A tyrosine stands amid leucines and isoleucines on a largely helical surface of the target, the small subunit of exodeoxyribonuclease 7 from Clostridia. The binder is a nanobody of 119 residues.

Target sequence: MNLTYEEAYNKLESILERLESKNTSLDESLSLYEEGIKLYKHCNKLLENAELKISKFSQLGIEEDFNIMEE

Starting nanobody: QVQLQESGGGLVQAGGSLRLSCAASGISKGFQILAWYRQTPGKQRERIAIIVNSGSTDYVDSVKGRFTISRDDAKNTMYLQMNSLIPEDTAVYYCNLEILSRSGPGDFWGRGTQVTVSS

The two are predicted to dock like this:
Amino acid sequence: MNLTYEEAYNKLESILERLESKNTSLDESLSLYEEGIKLYKHCNKLLENAELKISKFSQLGIEEDFNIMEE
Amino acid sequence: QVQLQESGGGLVQAGGSLRLSCAASGISKGFQILAWYRQTPGKQRERIAIIVNSGSTDYVDSVKGRFTISRDDAKNTMYLQMNSLIPEDTAVYYCNLEILSRSGPGDFWGRGTQVTVSS
């Protein structure tokens, strides 16, 4: 999956809203559920990578107080 | 913590009926897929029935018309009504809950309950 964090998060939010609508068929609900799982895992992986980068800068004594993971 | 507990299993004669229950505690909000699975020794576990938040259901062909899955949201309990039982229905039956919410996914299982159908 090659989405940015923001793209994946927005898509996940859309999936959750669609699942809440009650107009969604069983087949679509199950497909959305599976896609939602993949997007959630992708978002978590991107956050873990960002945390590793911040930890590396702290370890090197680089004094950067910016939150570098938000665009 | 989400916990699931099955009950209602046992020994029954062919042609008979049983009703399984799955009581859930600790459930968070979100989209839920509740399912019954069964497993016989030496075979892979099989999902036989599902029910989602809307009340929509689906079944494998081998149980259609004989088994009915339902849910009672006030009691946080799922049921499987099993009618016209045959010896091939003998298995350990498991309840399963899959959740998706803004807090993430969850996948939870009960310990299982034995159903034995004698000829």

Every structure and outcome here comes from computational prediction and assessment of the interface, not from measurement. Numbering runs sequentially along each chain and follows no antibody scheme. Swaps are always in the nanobody, and each variant is compared with the parent sequence, the best design up to that point.

Is there any binding benefit from Asp58 to Asn, Glu98 to Leu and Gly104 to Val together? Asp58 rests on the target's Leu26, Glu98 lies against and hydrogen-bonds to its Tyr33, and Gly104 grazes its Tyr40. None; the set is a large predicted liability. No reliable bound arrangement emerges. Leucine cannot make glutamate's hydrogen bond, which may matter, though any of the swaps could be responsible.

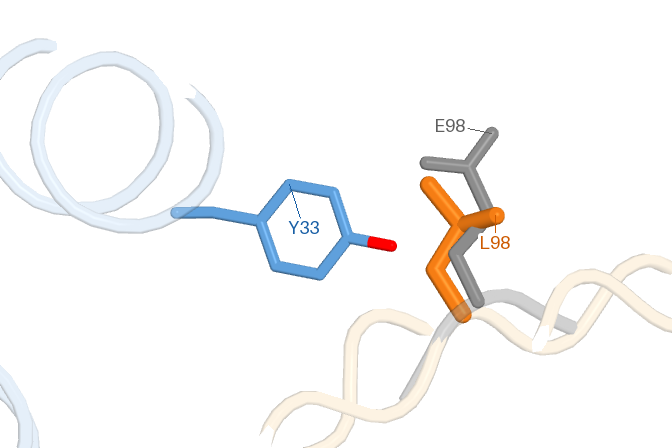
Glu98 to Leu beside target Tyr33, with the old side chain gray, the new one orange and the target blue. Here and below, any dashes link polar atoms that lie close in one sampled model; the description keeps to bonds found in a majority of the models.

True or false: Thr57 to Tyr, Arg102 to Val and Gly104 to Asn would together favor binding. Thr57 and Gly104 skim target Leu26 and Tyr40 respectively, while Arg102 forms salt bridges with Glu13 and Glu20 and leans on Leu16. True, by prediction, and this variant becomes the parent sequence. Val102 settles against target Tyr9 and Leu12, and the nanobody's Leu100 gains Leu12 and Ile37, although its Pro105 loses Ile37. Tyr57 stays peripheral and Asn104 has no lasting contact. Nonpolar burial may outweigh exposed salt bridges, but no swap can be credited alone.

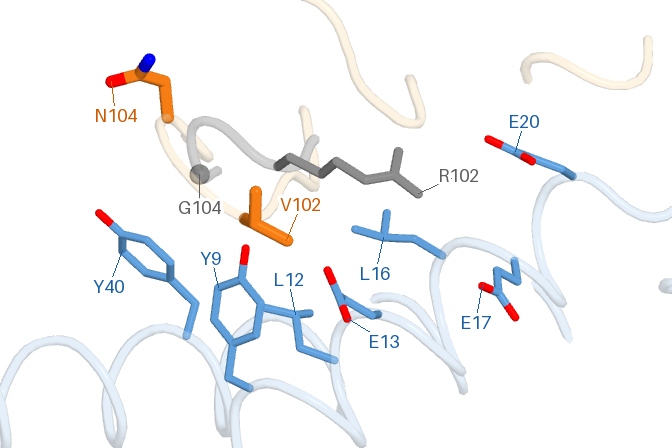
Arg102 to Val and Gly104 to Asn, with target Tyr9, Leu12, Glu13, Leu16, Glu20 and Tyr40.

Does Ser101 to Trp improve binding? The serine only brushes target Leu12, Leu16 and Tyr40. No, predicted binding is much worse. Tryptophan still barely reaches Leu16 and Tyr40, while the nanobody's Val52 newly meets target Ser29 and its Asn53 meets Glu20. These distant changes suggest that the bulky ring shifts the whole fit.

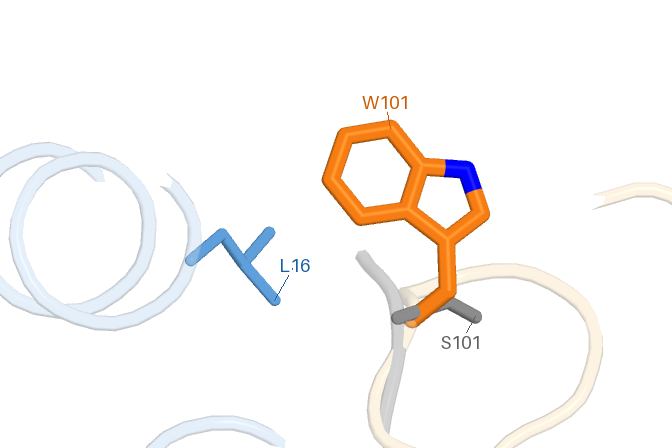
Ser101 to Trp near target Leu16.

In which direction do Tyr57 to Ile, Glu98 to Tyr and Leu100 to Ala shift affinity? Tyr57 grazes target Leu26, Glu98 rests on Tyr33, and Leu100 nestles among Leu12, Leu16, Tyr33, Gly36 and Ile37. Downward; predicted affinity drops steeply. The model cannot place the nanobody with confidence. Alanine probably leaves a hollow where leucine sat, though the other swaps may contribute.

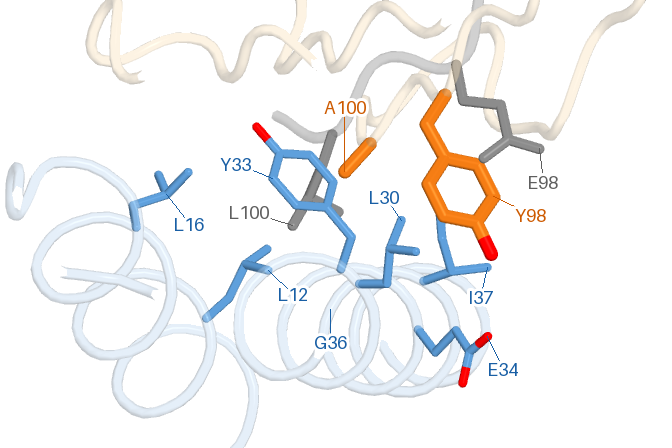
Leu100 to Ala and Glu98 to Tyr, with target Leu12, Leu16, Tyr33, Gly36 and Ile37.

Does binding gain anything from Ser103 to Lys, at a residue with a backbone hydrogen bond to target Tyr40? No benefit and no harm are predicted, so the serine stays. The bond persists, as a backbone interaction can when the side chain changes, and lysine finds no new partner.

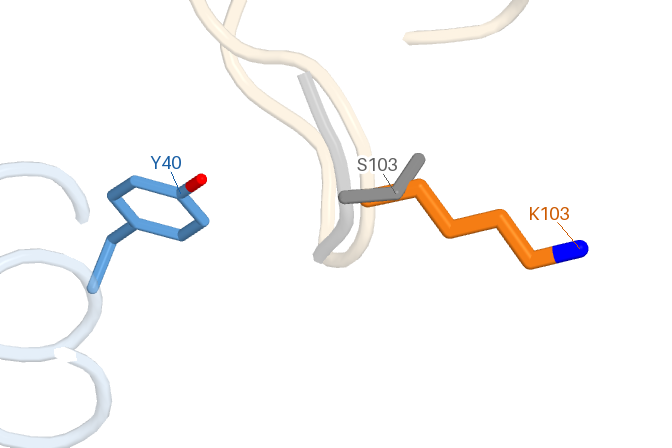
Ser103 to Lys beside target Tyr40.

True or false: Val102 to Ile, where valine sits against target Tyr9 and Leu12, would favor binding. False; predicted binding is about the same, and valine is kept. Isoleucine holds those contacts and also reaches Glu13 and Leu16. Either branched nonpolar side chain seems to cover the useful part of this patch.

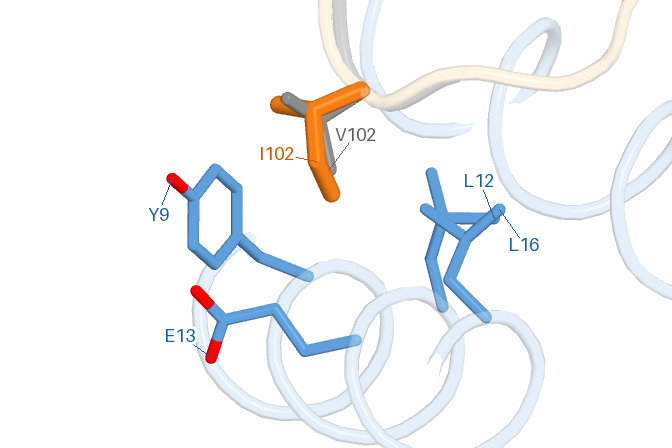
Val102 to Ile among target Tyr9, Leu12, Glu13 and Leu16.

Does Leu100 to Pro improve binding? This leucine lies between target Leu12, Leu16, Tyr33, Gly36 and Ile37. No, it makes modelled binding far worse. No dependable complex is found. Proline lacks leucine's reach and restricts the backbone, so it probably both empties the pocket and distorts the CDR3 loop.

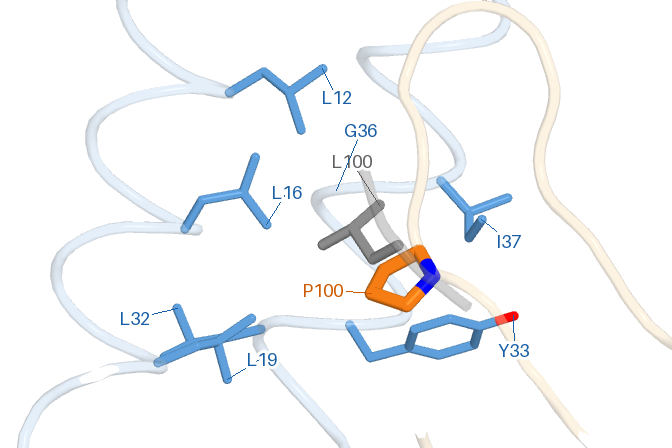
Leu100 to Pro, laid onto the parent's pose, with target Leu12, Leu16, Tyr33, Gly36 and Ile37.

Which way does affinity move with Ser56 to Phe, Tyr57 to Val and Gly106 to Asp? Ser56 lies against target Leu26, Tyr57 skims the same residue, and Gly106 brushes Tyr33. Downward; the expected drop is large. The nanobody's placement becomes uncertain. Crowding at Leu26 or a new charge near Tyr33 could explain this, but the effects cannot be separated.

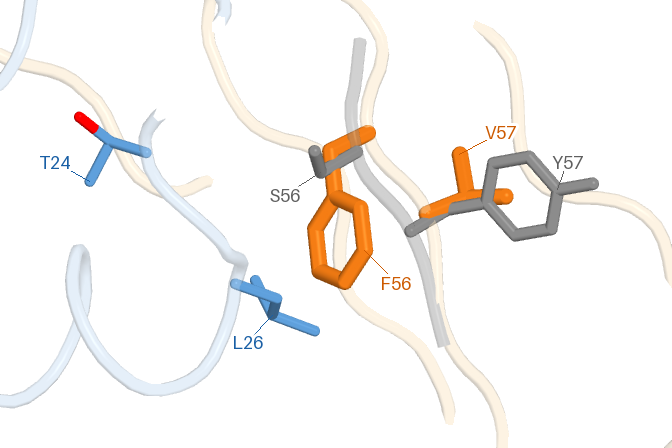
Ser56 to Phe and Tyr57 to Val, laid onto the parent's pose, near target Thr24 and Leu26.

Is there any binding benefit from Ser101 to Asn, where serine lightly touches target Leu12, Leu16 and Tyr40? Yes, a predicted benefit, and Asn101 joins the parent sequence. Asparagine touches the same residues just as lightly, so its own contacts do not explain the gain. The nanobody's Pro105 regains target Ile37, which hints at a better-seated loop.

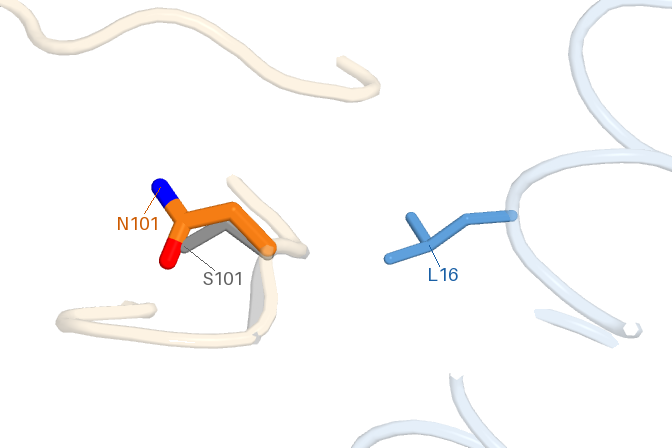
Ser101 to Asn near target Leu16.

True or false: Phe31 to Ile would favor binding. This CDR1 ring presses against target Leu19, Ser29 and Tyr33. False; it is predicted to disfavor binding strongly. Isoleucine keeps no stable contact, the nanobody's Glu98 loses its hydrogen bond to Tyr33, and CDR2 picks up contacts with target Lys22, Leu26 and Ser29. Being nonpolar is apparently not enough without the ring's length and flat face.

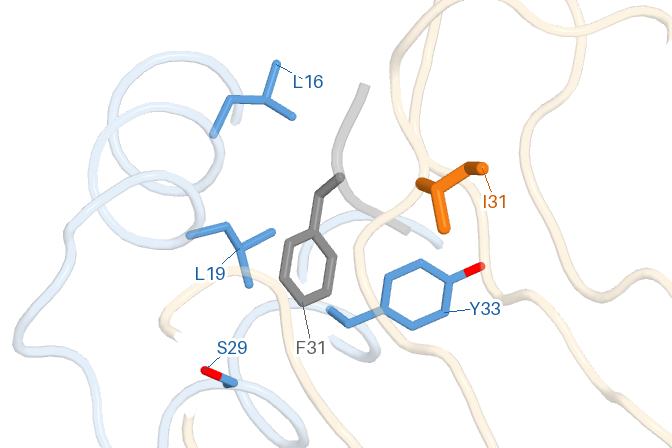
Phe31 to Ile, with target Leu16, Leu19, Ser29 and Tyr33.

Does swapping the nanobody's Ile33 to Tyr improve binding? The isoleucine fits against the target's Leu30 and Tyr33. No, computed binding is far worse. The model offers no trustworthy arrangement, plausibly because a long aromatic side chain overfills a space suited to isoleucine.

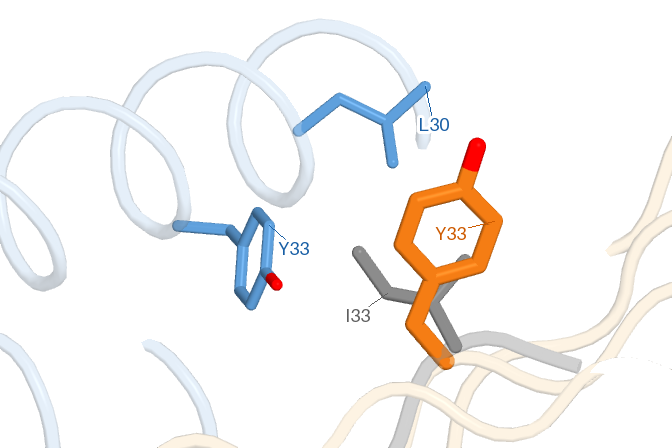
Nanobody Ile33 to Tyr beside target Leu30 and Tyr33.

In which direction does Ile50 to Pro shift affinity, given that this CDR2 residue rests on target Leu30? Downward; predicted affinity falls sharply. No convincing docked position remains. Proline gives up nonpolar reach and a backbone hydrogen-bond donor, which may unsettle the nanobody's own strand as well as the contact.

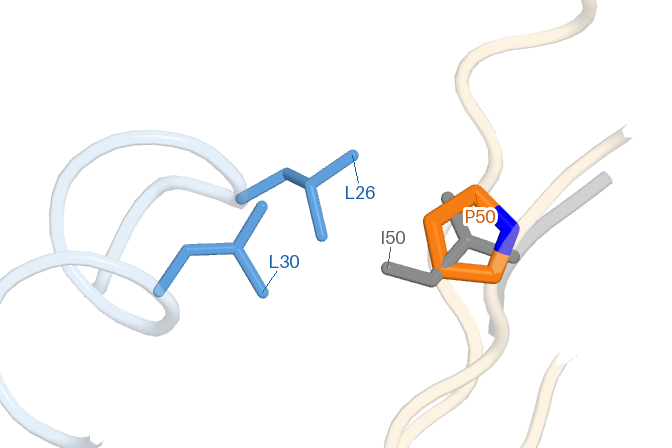
Ile50 to Pro, laid onto the parent's pose, near target Leu26 and Leu30.

Does Pro105 to Val bring any binding benefit? The proline lies against target Ile37 and Tyr40. None; it is a predicted liability. Valine keeps both contacts, but the nanobody's Leu100 loses Ile37 while its Val102 gains Leu16. Proline's rigidity may be what holds the loop in register.

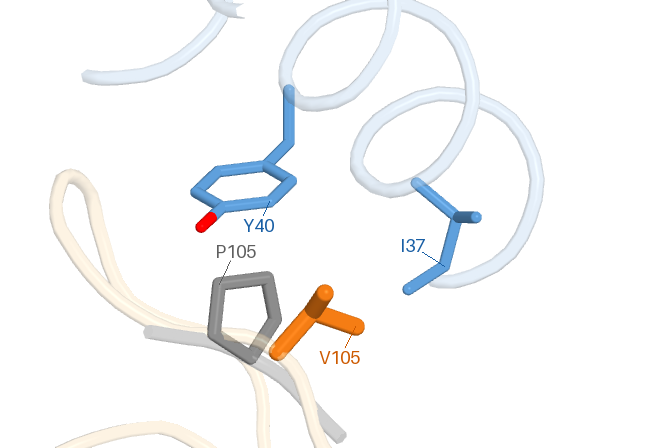
Pro105 to Val beside target Ile37 and Tyr40.

True or false: Pro105 to Phe, at that same contact with target Ile37 and Tyr40, would favor binding. False; the prediction is weaker binding. The ring also reaches target Lys41, and neighboring contacts rearrange. The nanobody's Leu100 trades Leu12 for Tyr40, its Ile33 loses Leu30, and its Ser103 loses the bond to Tyr40. Again, loop shape seems to count for more than added surface.

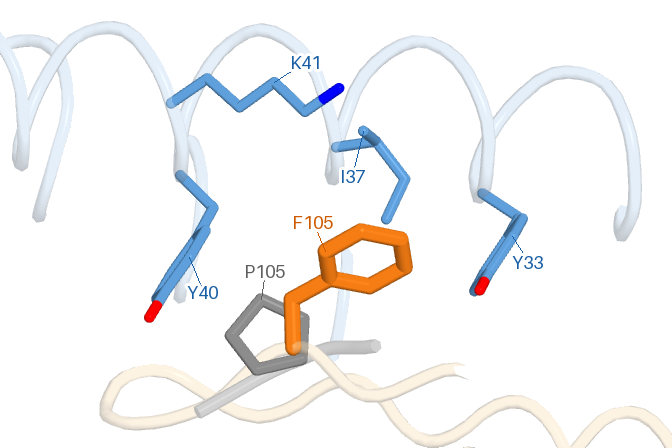
Pro105 to Phe, with target Tyr33, Ile37, Tyr40 and Lys41.

Do Tyr57 to Ala, Asn101 to Ser and Val102 to Arg improve binding? Tyr57 grazes target Leu26, Asn101 brushes Leu12, Leu16 and Tyr40, and Val102 sits on Tyr9 and Leu12. No, predicted binding is much worse. Arginine bridges to Glu13 and leans on Leu16 but leaves Tyr9 and Leu12, and the nanobody's Pro105 loses Ile37. The salt bridge apparently cannot offset the combined losses, which include the helpful Asn101.

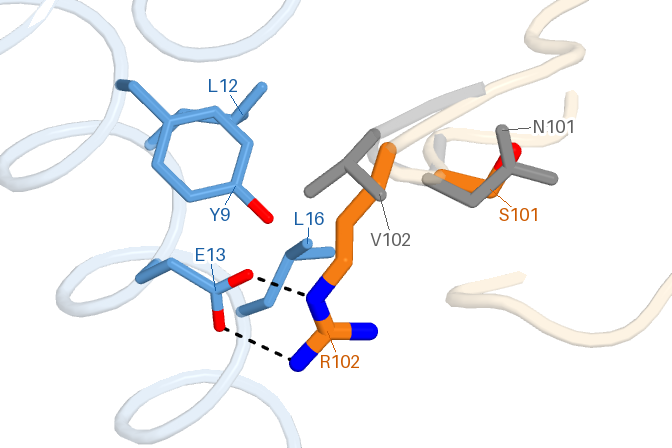
Val102 to Arg and Asn101 to Ser, with target Tyr9, Leu12, Glu13 and Leu16.

Which way does Ser103 to Phe move affinity, at the backbone hydrogen bond to target Tyr40? Downward; affinity is expected to drop. The bond survives, so the contacts leave this unexplained. Since lysine is tolerated, the cost may lie in an exposed, greasy ring with nothing to cover it.

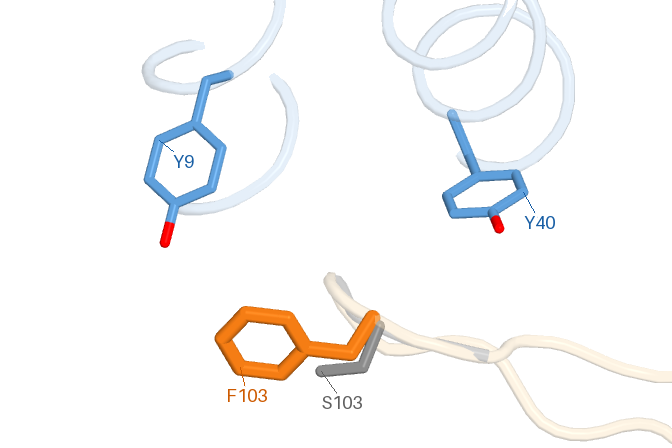
Ser103 to Phe near target Tyr9 and Tyr40.

Is there any binding benefit from Asn101 to Phe, Val102 to His and Pro105 to Met? Asn101 skims target Leu12, Leu16 and Tyr40, Val102 meets Tyr9 and Leu12, and Pro105 meets Ile37 and Tyr40. None; together they are a large predicted liability. His102 adds Leu16, Met105 adds Lys41, and CDR2 forms hydrogen bonds to the backbone of target Thr24, yet the nanobody's Leu100 loses Leu12. The result fits the earlier costs of a ring at 101 and of replacing Pro105, without isolating either.

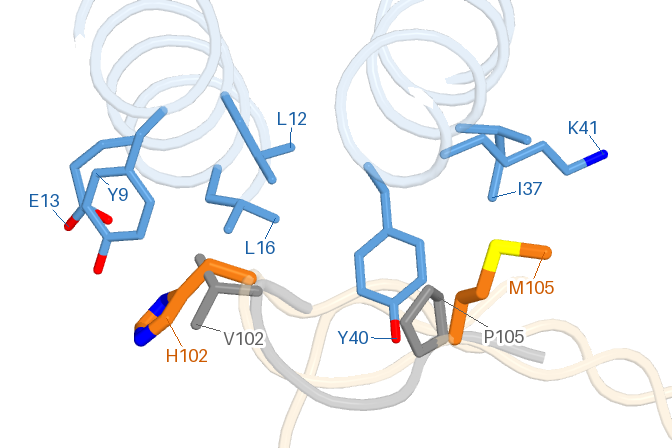
Val102 to His and Pro105 to Met, with target Tyr9, Leu12, Leu16, Ile37, Tyr40 and Lys41.

True or false: Phe31 to Ser, Ser56 to Gly and Asp58 to Tyr would favor binding. Phe31 covers target Leu19, Ser29 and Tyr33, Ser56 rests on Leu26, and Asp58 only grazes Leu26. False; modelled binding is far weaker. No well-defined complex results. Losing Phe31 is a plausible cause, given its cost when replaced alone, but the other swaps may share the blame.

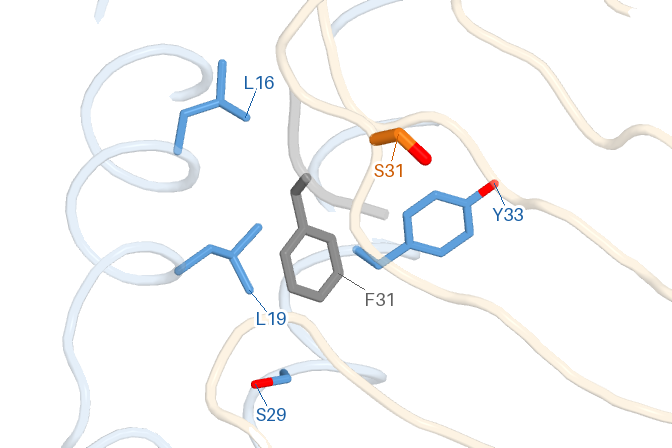
Phe31 to Ser, laid onto the parent's pose, with target Leu16, Leu19, Ser29 and Tyr33.

Does Leu100 to Ile improve binding in the pocket formed by target Leu12, Leu16, Tyr33, Gly36 and Ile37? No, predicted binding is far worse. The model no longer settles on a reliable fit. Isoleucine has the same atoms as leucine but branches closer to the backbone, so this pocket appears to select for shape as well as oiliness.

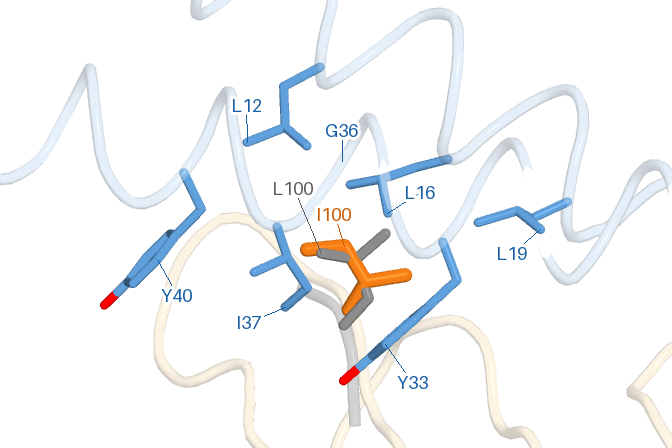
Leu100 to Ile among target Leu12, Leu16, Tyr33, Gly36 and Ile37.

The best design overall carries Thr57 to Tyr, Ser101 to Asn, Arg102 to Val and Gly104 to Asn. It is predicted to bind far better than the starting nanobody, with a confidently modelled interface.

Final nanobody: QVQLQESGGGLVQAGGSLRLSCAASGISKGFQILAWYRQTPGKQRERIAIIVNSGSYDYVDSVKGRFTISRDDAKNTMYLQMNSLIPEDTAVYYCNLEILNVSNPGDFWGRGTQVTVSS

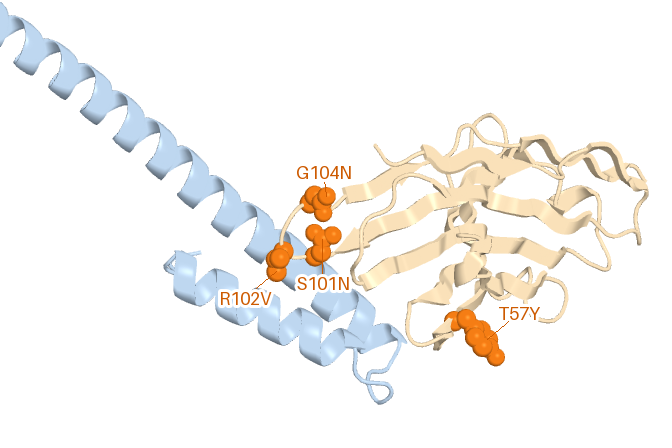
The whole final complex, with the target pale blue, the nanobody pale orange and the changed side chains as orange spheres.

The predictions favor a closely fitted nonpolar surface around the target's Tyr33. On the nanobody, that means leucine at 100, an aromatic ring at 31, compact isoleucine at 33, and Glu98 as a hydrogen-bond partner, though Glu98 is never swapped alone. Ile50 covers target Leu30, while Val52 and Ser56 cover Leu26.

Along CDR3, the predictions favor asparagine at 101, valine or isoleucine at 102 against target Tyr9 and Leu12, serine or lysine at 103, and proline at 105 against target Ile37 and Tyr40. They argue against large rings at nanobody positions 33, 101, 103 and 105, proline at 50 or 100, and even conservative-looking replacements for Phe31 or Leu100. Extra contacts or a salt bridge are no assurance of better predicted binding, especially when they come at the expense of this central fit.